# Reading the interface between a minibinder and a Nif11 domain

Let's begin with the surface the binder covers. On our target, a bacterial Nif11 domain-containing protein, a loop carrying acidic and polar side chains runs into a patch of aromatic and aliphatic ones. A 74-residue minibinder lays its second and third helices across both.

The target: MARIEVVNFLQKLVHQSELQTKLKTLPKLEVLTYAAQAGYKFTEQEFDDTVWELEIYLANKLGENFDLTFSLWETMWGKYYLEYLAANVIDSLSQKEIDEFLNR

The starting binder: SIDYEGMTIEELLEAAKALLDAVKAAGMPEEIVAAAREFYEKVFELKESRPKNAEGYLRFYARQLRALVKFASQ

The predicted pose of the binder on its target:
């Protein structure tokens, strides 16, 4: 259930802005270490795969074509990447859409 | 702010170039400049290749550009 764990972690960031602010300045591995210490069960690969699947899901919802070679946001770890995942990916989906994503 | 909906490829290319110039002029961090440059290059490729699904890629890149512009303005 790594997909559920990743989604739950990202939803926590949406709802807990102080946590998001704390984590958004950290490198990727430190953020993932925090998630593991907080009890979330997923690997880095499972996190990346789930984020990619979420982005594809969102793109399909919006009538867009996801471009795999467009990976600029990964270079923004410690800057804007967590804010992007929270505000522009997860928070752009309704709970019904998140539930549908999780049941695929 | 840039509204990606209804933009032509030509208009988006102009907006991407303007964003790149603006982030460079503002002295934004190198990763922001690099991101803006890659957006511009992707839109340029789209203008040159004009694939059948160009509108879908245009919408995708425009949404990314809008997010980048928002962050660059903070």
């Amino acid at each position: 259930m790594a997909r559920i764990e990743v989604v739950n972690f990202l939803q926590k960031l949406v709802h807990q802005s102080e946590l998001q602010t704390k984590l958004k300045t950290l490198p990727k591995l430190e953020v993932l270490t925090y998630a593991a210490q907080a009890g979330y069960k997923f690997t880095e690969q499972e996190f990346d795969d789930t984020v990619w699947e979420l982005e594809i899901y969102l793109a399909n919802k919006l009538g867009e074509n996801f471009d795999l070679t467009f990976s600029l946001w990964e270079t923004m770890w410690g800057k804007y990447y967590l804010e992007y995942l929270a505000a522009n990916v997860i928070d752009s989906l309704s709970q019904k859409e998140i539930d549908e994503f999780l049941n695929r | 702010s840039i509204d990606y909906e209804g933009m032509t490829i030509e208009e988006l290319l102009e907006a991407a170039k303007a964003l790149l110039d603006a982030v460079k002029a503002a002295g934004m961090p190198e990763e922001i400049v690099a991101a803006a440059r890659e957006f511009y290059e992707k839109v340029f490729e789209l203008k040159e290749s004009r694939p059948k699904n160009a509108e879908g890629y245009l919408r995708f890149y425009a949404r990314q550009l809008r997010a980048l512009v928002k962050f660059a303005s903070q």

Every structure here is predicted, and every verdict on binding is computed from those structures rather than measured. We compare each variant with the parent, meaning the best design so far.

## Helix 2 and the aromatic patch

Our first mutation, V43A, is predicted to be harmless. Neither side chain at this helix 2 position holds a steady contact with the target. Next door, binder K42 loses its salt bridge to target D67 and its hydrogen bond to T69, while binder R59 gains a hydrogen bond to the backbone of target G63. The shifts may balance out, and the parent stays.

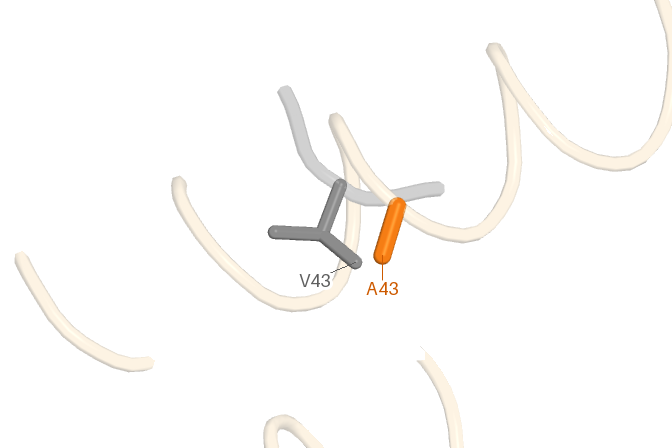
V43A, with no target residue near enough to draw; close-ups show the old side chain in gray, the new in orange and target residues in blue. Throughout, dashed lines are the polar contacts of just the one model drawn; the text counts only contacts that most of the models share.

Next come E48R and A67I, a pair predicted to be helpful. Position 48, on helix 2, has no lasting target contact before or after. On helix 3, alanine 67 touches only target W73, whereas isoleucine also reaches Y84 and N88, although binder Q64 gives up its hydrogen bond to Y84. Fuller hydrophobic packing is a plausible reason, but we cannot separate the two mutations. Both go into the new parent.

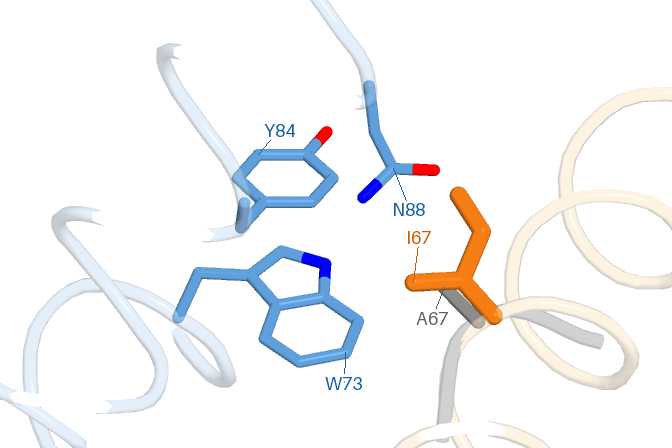
A67I beside target W73, Y84 and N88.

## The acidic loop and the ridge beside it

Now take Y57H with R63H, both on helix 3. This variant is predicted to be very harmful. In the parent, Y57 rests against target N65 and D67, while R63 lies along target L62 and forms a salt bridge with E64. With two histidines, shorter and mostly uncharged, the binder has no reliable placement, and we cannot apportion the blame.

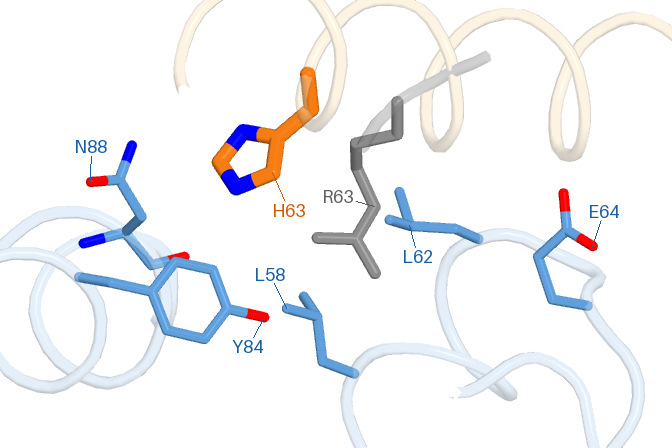
R63H near target L58, L62 and E64.

A35M with Q74N is predicted to be harmful. On helix 2, methionine keeps alanine's contacts with target L72 and M76 and adds F70. At the binder's tail, N74 trades a hydrogen bond to target E83 for contact with Y80. Crowding at 35 or the lost bond could be responsible; either way, touching more residues guarantees nothing.

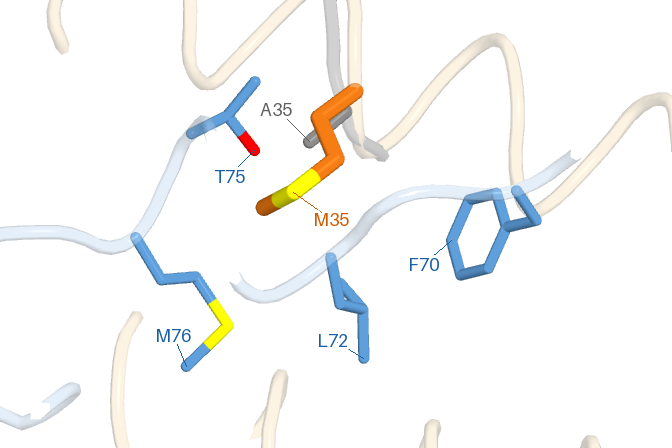
A35M among target F70, L72, T75 and M76, with the old binder laid onto the new pose.

What about R63F alone? The prediction is that it is severely harmful. Phenylalanine offers a greasy surface for target L62 but no charge for E64, and no trustworthy complex emerges. That suggests hydrophobic bulk cannot stand in for this arginine.

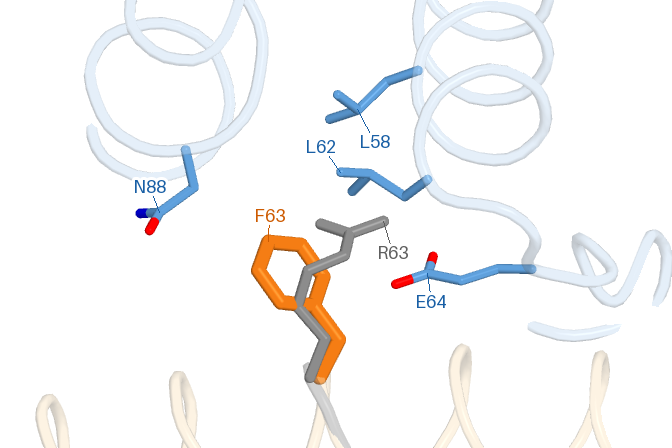
R63F laid onto the earlier design's pose, near target L58, L62 and E64.

Combining A35Y and Y57S is predicted to be harmful. Tyrosine at 35 gains target F70 and keeps L72, but loses M76. Serine at 57 only grazes target N65, where the old ring covered both N65 and D67. Either change could cost useful packing, and we keep neither.

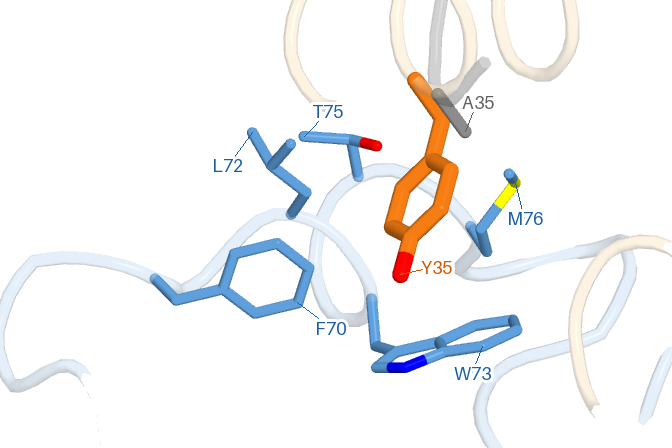
A35Y beside target F70, L72 and M76.

For G56T with I67H, both on helix 3, the predicted effect is harmful. Threonine preserves glycine's backbone hydrogen bond with target N65 and adds packing against E64 and N65, while binder N53 loses touch with N65. Histidine meets the same target residues as isoleucine: W73, Y84 and N88. Perhaps a polar ring suits that patch less well, or threonine crowds the loop.

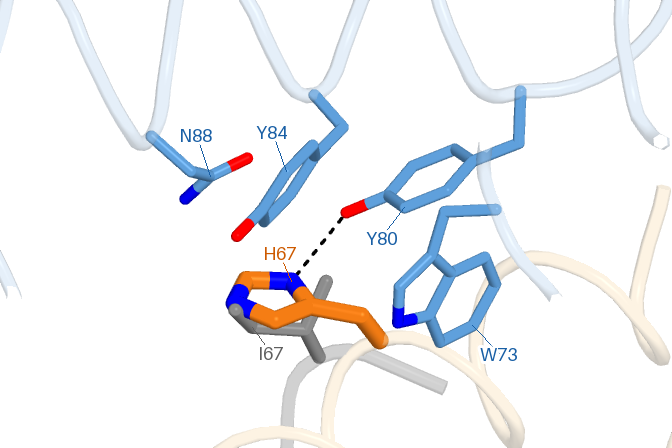
I67H facing target W73, Y80, Y84 and N88.

## Around target M76 and F70

Over on helix 2, I32F is predicted to be helpful. The parent's isoleucine touches target Y80, and phenylalanine spans both Y80 and M76. A broad ring generally sits well against methionine and tyrosine, which probably explains the gain. F32 joins R48 and I67 in the parent.

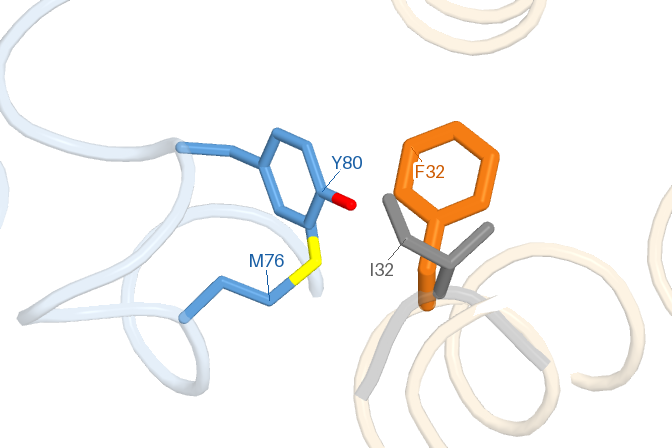
I32F with target M76 and Y80.

E38L together with Q64R is predicted to be strongly harmful. On helix 2, leucine replaces glutamate's glancing contacts with packing against target F70. On helix 3, arginine forms salt bridges with target E55 and E64 but drops glutamine's hydrogen bond to W73. Meanwhile, binder K42 loses its salt bridge to target D67 and its bond to the T69 backbone. The new contacts seem a poor exchange for that polar network, though neither mutation is tested alone.

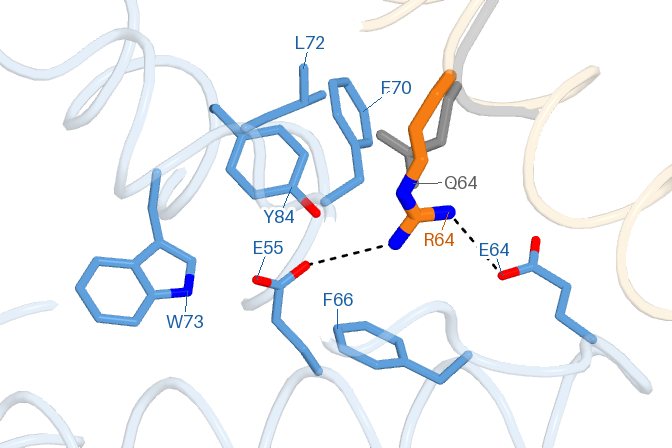
Q64R amid target E55, E64, F70, L72 and W73.

## Helix 3 along the target loop

Consider Y57N with R63V, which is predicted to be very harmful. Asparagine lacks the ring that lies over target N65 and D67. Valine lacks the length and charge with which arginine engages target L58, L62 and E64. The modelled placement is too uncertain for us to read new contacts.

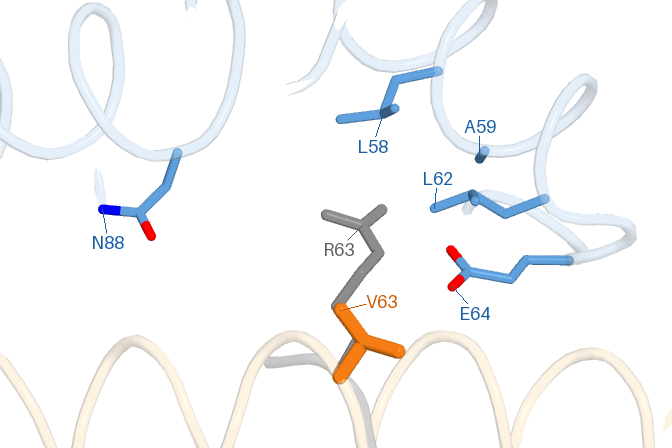
R63V laid onto the earlier design's pose, near target L58, L62 and E64.

Trimming that side chain with R63A is also predicted to be severely harmful. Again the binder finds no dependable position. Histidine, phenylalanine, valine and alanine at 63 now all share this result, so we can infer that the site favors a long chain passing the target's leucines and ending in a positive charge at E64.

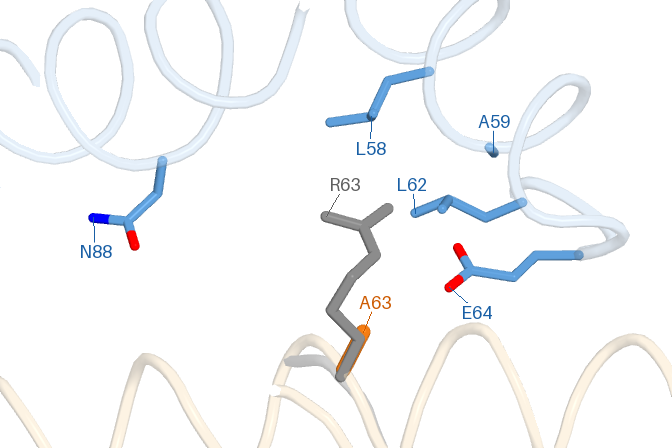
R63A superimposed on the earlier design's pose, beside target L58, L62 and E64.

Now G56T appears alone, and it is predicted to be very harmful. Glycine brings the binder backbone close enough to bond with that of target N65; with threonine, no convincing arrangement is found. A branched side chain may hinder that approach. Yet the bond survives alongside I67H, with a milder penalty, so a simple clash cannot be the whole story.

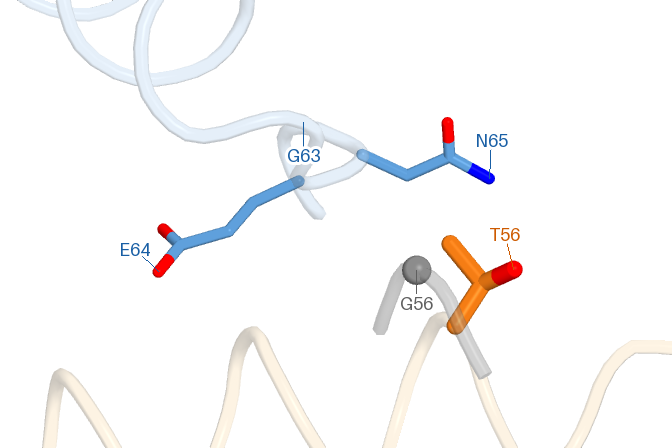
G56T next to target G63, E64 and N65.

By itself, Y57S is predicted to be strongly harmful. Serine leaves target D67 and scarcely reaches N65. The losses spread: binder K42 loses its salt bridge to D67, Y61 its packing against target F70, and Q64 its hydrogen bond to target W73. The tyrosine may brace the wider interface. Those neighboring contacts survive when A35Y accompanies the serine, which could explain that variant's smaller penalty.

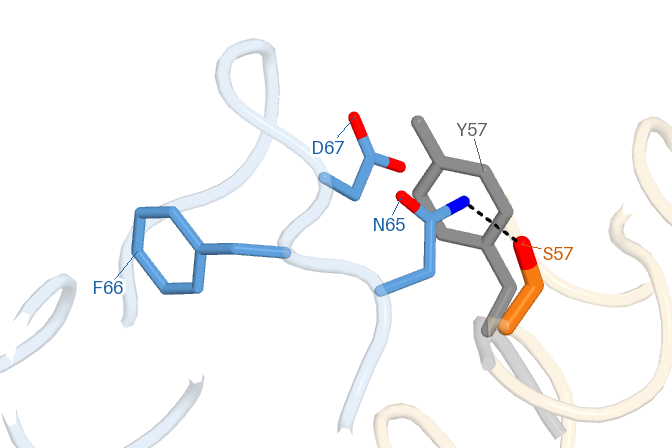
Y57S beside target N65, F66 and D67.

## The two ends of helix 3

At the far end, F71Y is predicted to be harmless. The ring still meets target W73, Y80 and E83, and it exchanges contact with Y84 for a hydrogen bond to N88. That looks like an even trade, and the parent keeps phenylalanine.

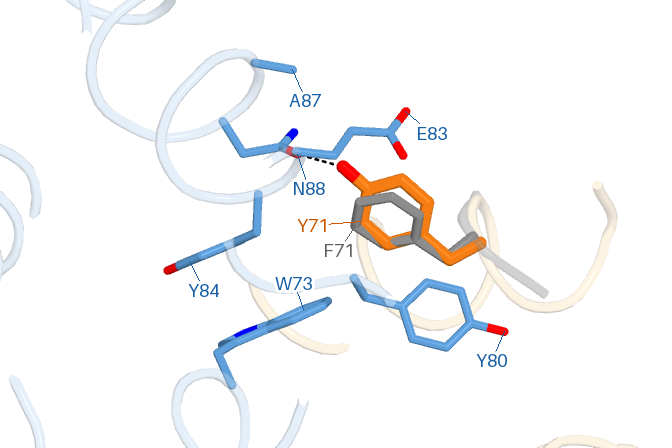
F71Y among target W73, Y80, E83, Y84 and N88.

Near the start of the helix, R59N comes out as neutral in the prediction. Arginine only brushes target G63 and E64, and asparagine brushes E64, so there is apparently little to lose. An arginine near an acid need not be important. The parent is unchanged.

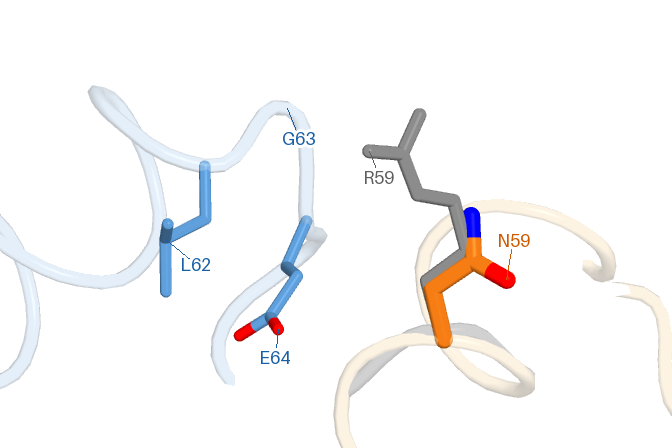
R59N near target L62, G63 and E64.

Pairing N53D with F60Y is predicted to be harmful. In the binder loop before helix 3, aspartate turns packing against target N65 into hydrogen bonding. Tyrosine at 60 still lies along target E64 through D67, but bonds to the backbone of F70 instead of packing against that residue. Binder Y61 also loses F70, although E38 gains it, and K42 loses its bond to the target T69 backbone. Disturbed aromatic packing may outweigh the added bonds, but the pair leaves the cause open.

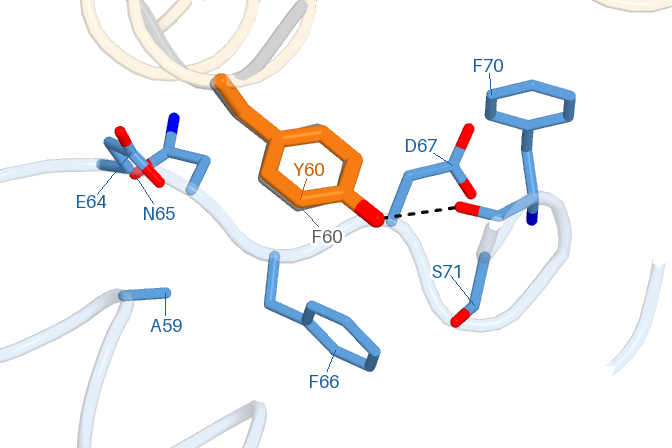
F60Y along target E64, N65, F66, D67 and F70.

## The whole interface

The best design carries I32F, E48R and A67I, and its predicted binding is far better than that of the start, with a confidently modelled interface.

Its sequence: SIDYEGMTIEELLEAAKALLDAVKAAGMPEEFVAAAREFYEKVFELKRSRPKNAEGYLRFYARQLRILVKFASQ

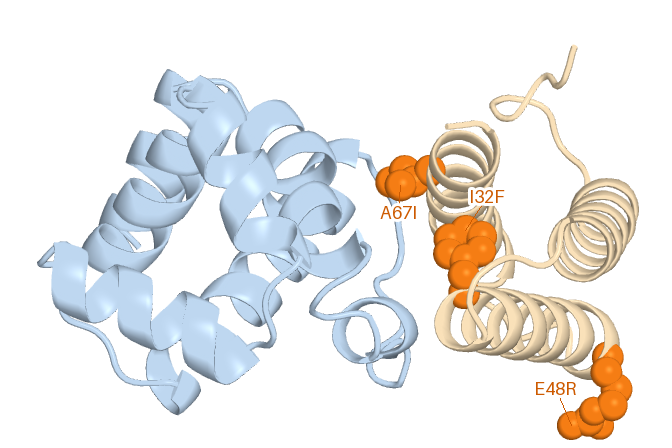
The final complex, with the target pale blue, the binder pale orange and the side chains changed by I32F, E48R and A67I as orange spheres.

So what does this target want? Along its acidic loop, the predictions favor a binder with arginine at 63 for target E64, glycine at 56 against N65, and tyrosine at 57 over N65 and D67. Binder K42, F60, Y61 and Q64 surround target F70 and supply polar bonds to D67 and W73, though none is tested singly.

On the hydrophobic patch, they favor phenylalanine at 32 for target M76 and Y80 and, probably, isoleucine at 67 for W73 and Y84. Either phenylalanine or tyrosine serves at 71, and positions 43 and 59 tolerate the smaller residues tried.

The predictions argue against replacing binder R63, shrinking Y57 or adding a branch at 56. More tentatively, they discourage bulk at 35, histidine at 67, and new polar bonds at 60 or 64 that come at the expense of the existing network.